# Antibody Fv mutations against a Nocardioides PqqD family protein

A tyrosine set among hydrophobic strand residues is the landmark of this site on the PqqD family protein from Nocardioides, and both chains of the starting Fv reached it. All structures, and all verdicts on whether binding rose, fell or held, came from computation rather than measurement.

Target: MSWETGVIQRQPGVVEAPFDEVLVVLNEDLDYLGLDEVGQRIWEILDEPRTLDAVVGTLLDEYDVERADCERDVTAFLDALAEHKLVARA

Starting Fv: VH: EVQLVQSGAEVKKPGESLRISCKGSGYTFSFDAIEWVRQMPGKGLEWMGDIIYYNSATNYSPSFQGHVTISADKSISTAYLQWSSLKASDTAMYYCARSPDGGVGSFYYWGQGTLVTVSS VL: DIVMTQTPLSLPVTPGEPASISCKSSQSLLDSVGVLPMLTWYLQKPGQSPQLLIYWASYRFSGVPDRFSGSGSGTDFTLKISRVEAEDVGVYYCQNASKYSITFGQGTKLEIK

Predicted complex (target, then binder):
Amino acid sequence: MSWETGVIQRQPGVVEAPFDEVLVVLNEDLDYLGLDEVGQRIWEILDEPRTLDAVVGTLLDEYDVERADCERDVTAFLDALAEHKLVARA
Amino acid sequence: EVQLVQSGAEVKKPGESLRISCKGSGYTFSFDAIEWVRQMPGKGLEWMGDIIYYNSATNYSPSFQGHVTISADKSISTAYLQWSSLKASDTAMYYCARSPDGGVGSFYYWGQGTLVTVSS
Amino acid sequence: DIVMTQTPLSLPVTPGEPASISCKSSQSLLDSVGVLPMLTWYLQKPGQSPQLLIYWASYRFSGVPDRFSGSGSGTDFTLKISRVEAEDVGVYYCQNASKYSITFGQGTKLEIK
Repeated sequence: MSWETGVIQRQPGVVEAPFDEVLVVLNEDLDYLGLDEVGQRIWEILDEPRTLDAVVGTLLDEYDVERADCERDVTAFLDALAEHKLVARA
Repeated sequence: EVQLVQSGAEVKKPGESLRISCKGSGYTFSFDAIEWVRQMPGKGLEWMGDIIYYNSATNYSPSFQGHVTISADKSISTAYLQWSSLKASDTAMYYCARSPDGGVGSFYYWGQGTLVTVSS
Repeated sequence: DIVMTQTPLSLPVTPGEPASISCKSSQSLLDSVGVLPMLTWYLQKPGQSPQLLIYWASYRFSGVPDRFSGSGSGTDFTLKISRVEAEDVGVYYCQNASKYSITFGQGTKLEIK
């Protein structure tokens, strides 16, 4: 899925379940993913709808990574969340 | 302390019905899902299915779909595994286990097991 | 279903030696930067219910000794015991926990030789 256009937002009805160092996020169908520290930060950024550039820009300010690497990694993360119906492009 | 206490061992004949139970106790964490696992004599673990309390959803392994019924009574923190007609091949140890919040697939607490023996 | 294949199926060890158990999935377990693979390890000691050792490939459950470690991603996962002790005897199972496809490996029986 292309995330370069539009706004990324959480699907409605997602439930969060913290568990030690992991955050579990579930959709209405109880499909889920476990998120580590980096995944939790991206999920936090999506507390409000964001463009891909806004998400990447925030992470570039917080992590020592190249933009191209960050865009690739965020895109893969968003693809995984979308496959599990946890986020969508609006 | 979280405990899952299963009903006692059963000796049955083919064609009989059976319901076994798994009662949860302890209040350290919410009790969200109960998983059922079969272990045939001398064999490995097989996931049978689960029930997720906060929406009462059930999920079954394809191998067990239509062969067992999973249910629960939330008011007494008890899950059930039920056969309408037992077969000799149902002879096994049956475990219940608890997943953490939301039914996330790692089984943190296990019952002691219920041995079911089905023989003519 | 995702098939989980463990090797070896039998693992005789001398106490104090390391042990390593491989678990391979028939399909990639989803992981990426930020997302953890749903891969779990259990130990079933003789005559006991299984007990959780490692969840999400590499996180030790509370009370599990640090001689146990898990690693891997994609299709290839490993459980390591840095120094085997007599109490580690039993059958080790890996488990995939992806949505609607909870499956166990065949088990690896660890024995003292």

Numbering runs sequentially along each chain. Antibody residues are labelled VH or VL, and unlabelled residues belong to the target.

The tyrosine, Tyr32, hydrogen-bonded to the backbones of VH Val104 and VL Ala97. CDR-L1 paired backbone to backbone with the target's Gly34 and Asp36, while VL aromatic residues covered Phe19, Val22 and Val24.

## Trial 1: VH G102S, VH Y108S, VL Y55K

Predicted affinity fell sharply with VH G102S, VH Y108S and VL Y55K. Both tyrosines had rested against Phe19, VL Tyr55 had also hydrogen-bonded to Asp20, and VH Gly102 had only grazed Leu26. The variant could not be placed reliably. Stripping aromatic cover from Phe19 is a plausible cause, though the mutations were not tested separately.

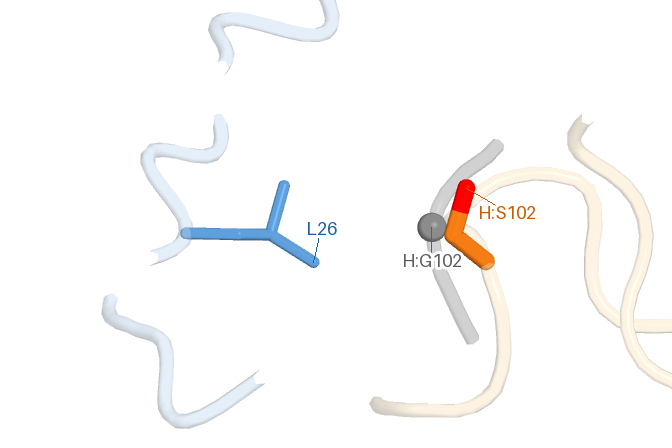
VH G102S near Leu26, overlaid on the earlier design's pose, with the old side chain gray, the new one orange and target residues blue. In every panel, a dashed line is a polar contact in that particular model; the text follows the consensus of the predictions, so the two can differ.

## Trial 2: VL V33P, VL Y100K

VL V33P and VL Y100K made the modelled interaction much stronger, and both were carried forward. In CDR-L1, proline lay against the helix residue Asp73, as valine had. In CDR-L3, lysine gave up the tyrosine's hydrogen bond to the Asp29 backbone and found no lasting partner. These contacts do not explain the gain, although proline may have stiffened its loop in a useful shape.

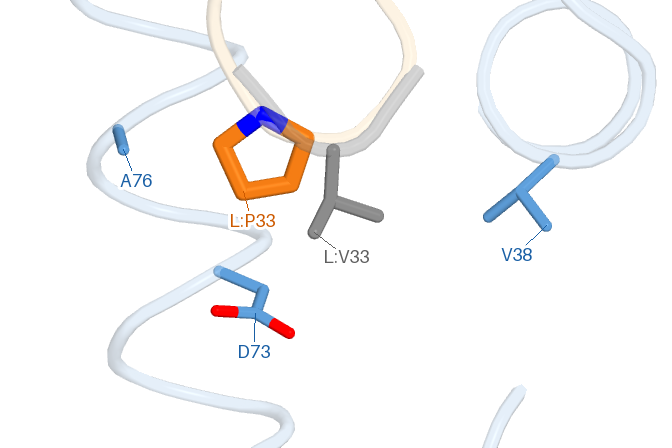
VL V33P with Val38, Asp73 and Ala76.

## Trial 3: VL G34A

VL G34A left predicted binding essentially unchanged and was not kept. Alanine preserved the backbone hydrogen bond with Asp36 and added packing against Val38 and Phe77. There was apparently room for a methyl group, but little to gain from one.

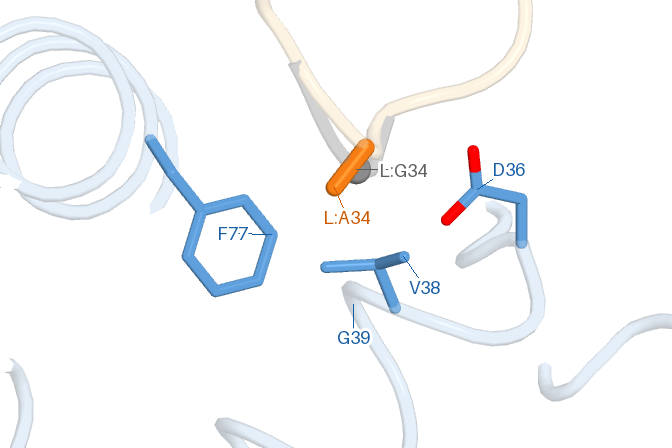
VL G34A with Asp36, Val38, Gly39 and Phe77.

## Trial 4: VL L30T, VL M38Q, VL Y59W

The combination of VL L30T, VL M38Q and VL Y59W underperformed the best design so far in silico. Threonine lost the leucine's contact with His84. Glutamine stayed against Tyr32 and added a hydrogen bond, while tryptophan met Glu21 and Val22 just as tyrosine had. Making two hydrophobic side chains polar may have cost more than the new bond returned.

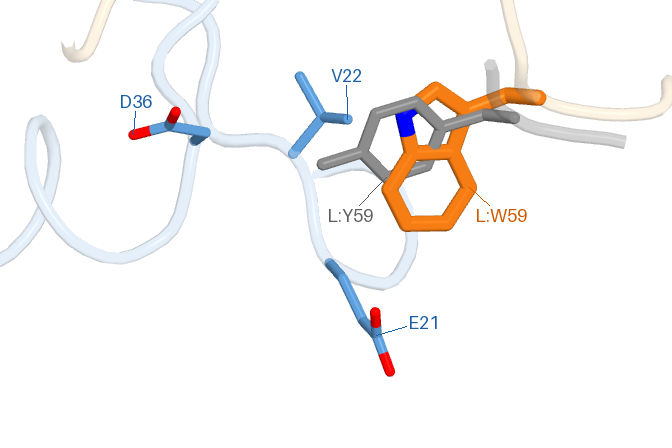
VL Y59W with Glu21, Val22 and Asp36.

## Trial 5: VL L30F, VL G34I, VL L36I

With VL L30F, VL G34I and VL L36I, predicted binding was greatly reduced, and no dependable pose emerged. Previously, VL Leu30 had touched His84, while VL Gly34 and VL Leu36 had made the backbone bonds to the target's Asp36 and Gly34, respectively. Isoleucine branches close to the backbone and may have crowded this pairing.

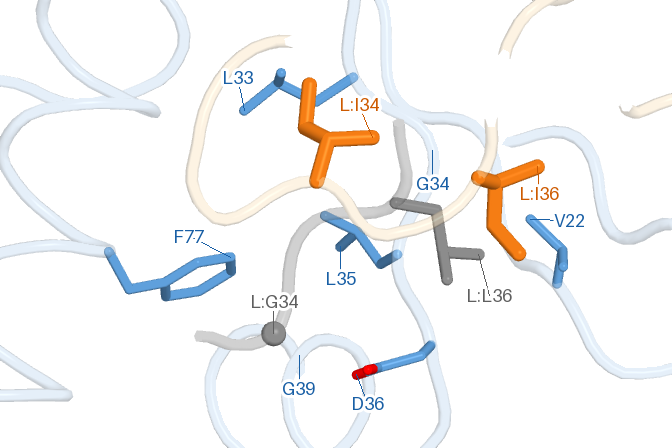
VL L36I and VL G34I with the target's Val22, Leu33 to Asp36, and Phe77.

## Trial 6: VL M38F

Predicted affinity rose with VL M38F, which was kept. Methionine had contacted only Tyr32 in the preceding design, whereas phenylalanine reached both Tyr32 and Leu33. VL Tyr55 also regained contact with Phe19. A broad, rigid ring probably suited this hydrophobic stretch of strand better than a flexible chain.

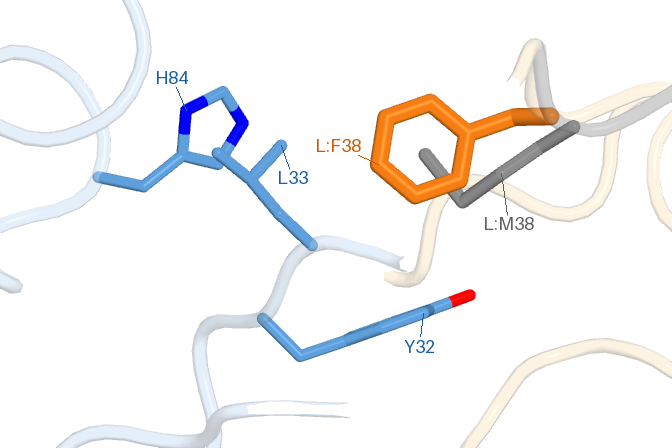
VL M38F with Tyr32, Leu33 and His84.

## Trial 7: VH V104P, VL A97P

The modelled interaction became far weaker after VH V104P and VL A97P. VH Pro104 retained the valine's packing and backbone bond to Tyr32, but VL Pro97 lost the alanine's bond to that residue. VH Tyr108 also came away from Phe19, VL Phe38 from Leu33 and VL Lys99 from Tyr32, suggesting that one or both prolines distorted the wider fit.

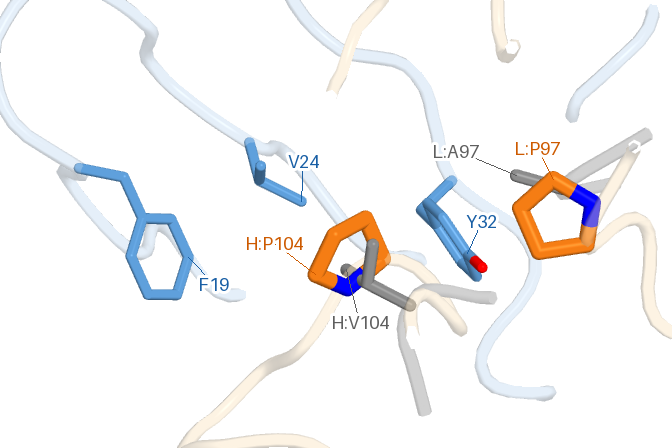
VH V104P and VL A97P with Phe19, Val24 and Tyr32.

## Trial 8: VL L36F

VL L36F alone caused a large drop in predicted affinity. Leucine had nestled among the target's Val22, Gly34, Leu35 and Asp36 while bonding to the Gly34 backbone. With phenylalanine, the complex could not be modelled with confidence. The ring was probably too bulky to let the backbones meet.

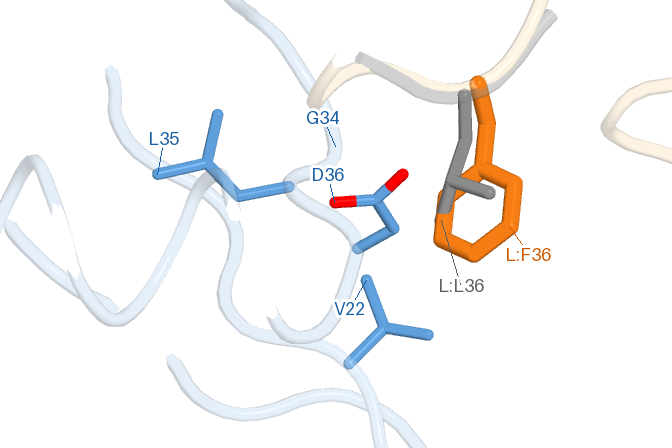
VL L36F with the target's Val22, Gly34, Leu35 and Asp36.

## Trial 9: VL A97P, VL K99R

Pairing VL A97P with VL K99R reduced predicted binding. Proline again forfeited the backbone bond to Tyr32, and arginine lacked the lysine's packing on that residue. Contacts between VH Ile52 and Leu30 and between VL Phe38 and Leu33 also disappeared. Proline's restricted backbone may have drawn CDR-L3 out of position.

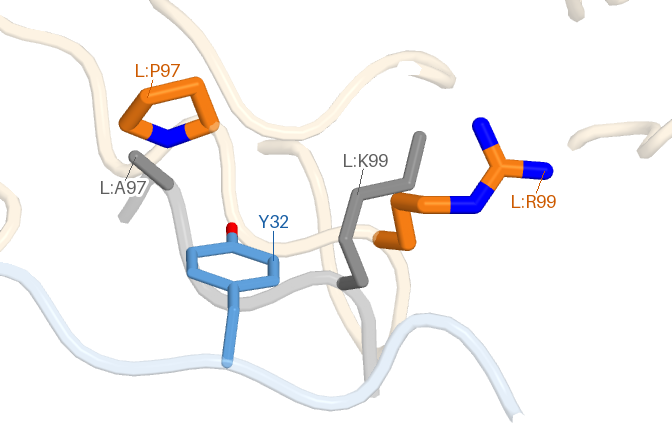
VL K99R and VL A97P with Tyr32.

## Trial 10: VH F31L

VH F31L made no appreciable difference to predicted affinity and was set aside. This CDR-H1 position exchanged packing on Val15 for a glancing contact with Leu30, which suggests that the Val15 contact contributed little.

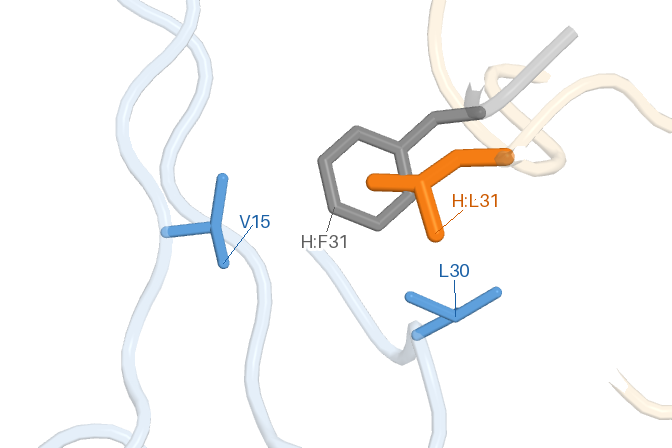
VH F31L with Val15 and Leu30.

## Trial 11: VL K99R

On its own, VL K99R roughly matched the best design so far in silico and was not adopted. Arginine only brushed Tyr32, where lysine had lain against it. That packing therefore seemed dispensable, making VL A97P the likelier liability in trial 9.

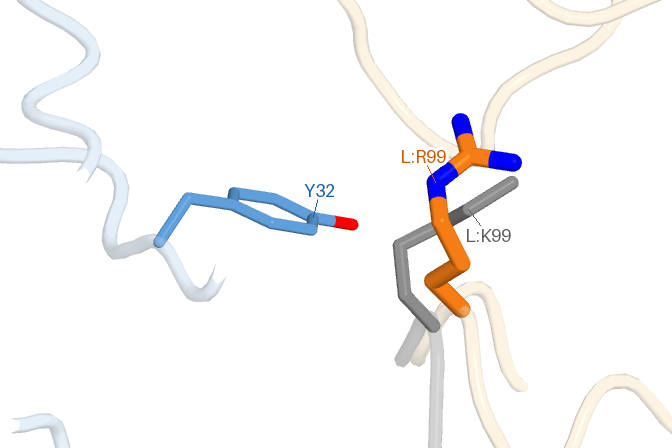
VL K99R with Tyr32.

## Trial 12: VH D101E, VH G103N, VL K99R

Together, VH D101E, VH G103N and VL K99R weakened the modelled interaction. In CDR-H3, aspartate had skimmed Ala17 and Phe19, and glutamate skimmed only Phe19. Asparagine just reached Tyr32, which arginine no longer held. VH Val104 and VL Trp56 lost their packing on Tyr32, as did VL Tyr55 on Phe19, although VL Trp56 gained Val24. The CDR-H3 changes may have loosened the cover over both target rings.

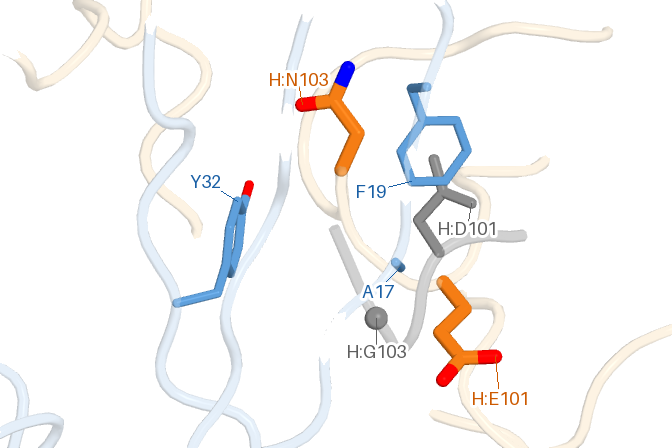
VH D101E and VH G103N with Ala17, Phe19 and Tyr32.

## Trial 13: VL D31L, VL S32A

VL D31L with VL S32A was expected to reduce affinity. Leucine replaced an aspartate that had no stable partner, but made only faint contact with Leu33, Ala80 and His84. Alanine settled on Ala76, which serine had grazed, while VL Pro33 lost Ala76 and VL Tyr55 lost Phe19. The added hydrophobicity seemed to shift contacts around without improving the fit.

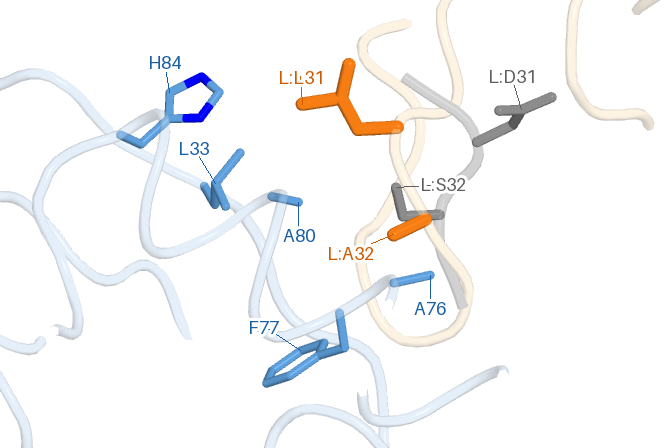
VL S32A and VL D31L with Leu33, Ala76, Phe77, Ala80 and His84.

## Trial 14: VH A57K, VH G103N, VL A97I

Predicted binding improved with VH A57K, VH G103N and VL A97I, and all three were kept. VH Asn103 lay against Leu30, whereas glycine had made no lasting contact. VL Ile97 preserved the backbone bond to Tyr32, and VL Trp56 gained Val24. VH position 57 had no steady partner before or after. No single mutation can take the credit, particularly as VH G103N had also appeared in trial 12.

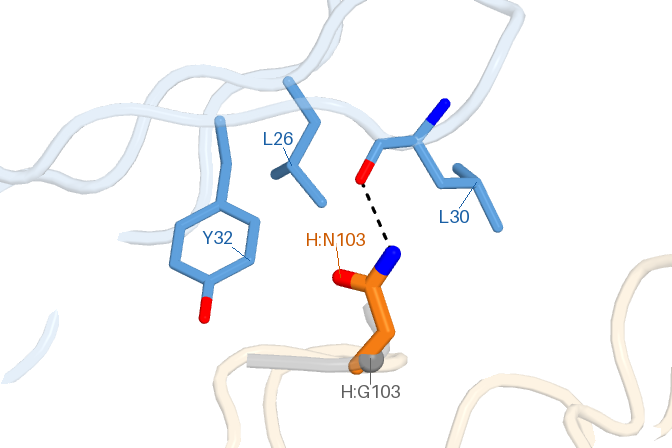
VH G103N with Leu26, Leu30 and Tyr32.

## Trial 15: VL S32W, VL L36Q

VL S32W and VL L36Q lowered predicted affinity steeply, leaving no trustworthy pose. Serine had lightly touched Ala76 and Ala80, so tryptophan may have collided with that helix. Glutamine put a polar amide where leucine had fitted against Val22 and Leu35. Either change could have been responsible.

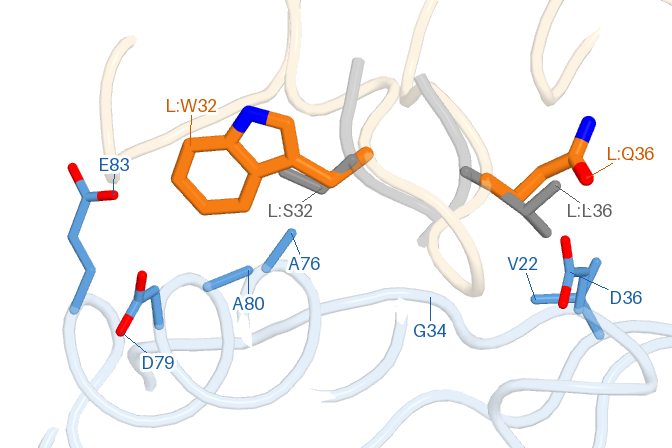
VL L36Q and VL S32W with the target's Val22, Gly34, Asp36, Ala76 and Ala80.

## The resulting design

The best design overall came from trial 14 and far outperformed the start in silico, with a confidently predicted interface. It carried A57K and G103N in VH, and V33P, M38F, A97I and Y100K in VL.

Final Fv: VH: EVQLVQSGAEVKKPGESLRISCKGSGYTFSFDAIEWVRQMPGKGLEWMGDIIYYNSKTNYSPSFQGHVTISADKSISTAYLQWSSLKASDTAMYYCARSPDGNVGSFYYWGQGTLVTVSS VL: DIVMTQTPLSLPVTPGEPASISCKSSQSLLDSPGVLPFLTWYLQKPGQSPQLLIYWASYRFSGVPDRFSGSGSGTDFTLKISRVEAEDVGVYYCQNISKKSITFGQGTKLEIK

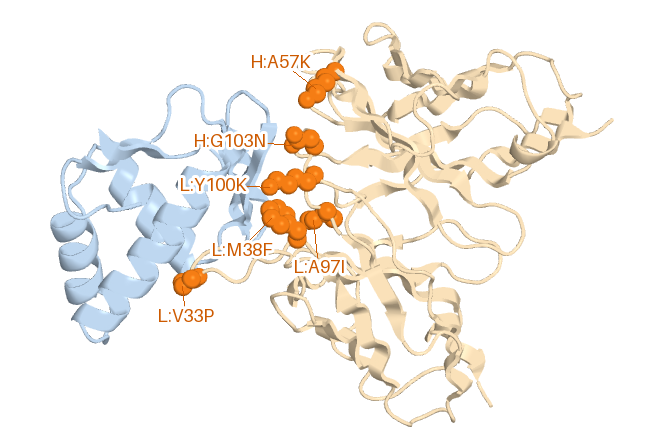
The whole final complex, with the target pale blue, the Fv pale orange and side chains that differ from the start as orange spheres.

## What this target wants from a binder

The predictions favored close backbone pairing of CDR-L1 with the target's Gly34 and Asp36, using leucine at VL 36 and glycine or alanine at VL 34. Around Tyr32, they favored backbone hydrogen bonds from VH 104 and VL 97, together with phenylalanine at VL 38, the only gain traced to a single mutation. The best model also kept aromatic cover over Phe19, Val22 and Val24, including VH Tyr108, VL Tyr55 and VL Trp56. VL Pro33 against the helix and VH Asn103 against Leu30 were supported only in combination with other mutations.

The predictions argued most directly against phenylalanine at VL 36, and next against proline at VL 97. With less certainty, they disfavored β-branched residues in the paired segment, polar replacements for CDR-L1's hydrophobic side chains, and removal of the tyrosines covering Phe19.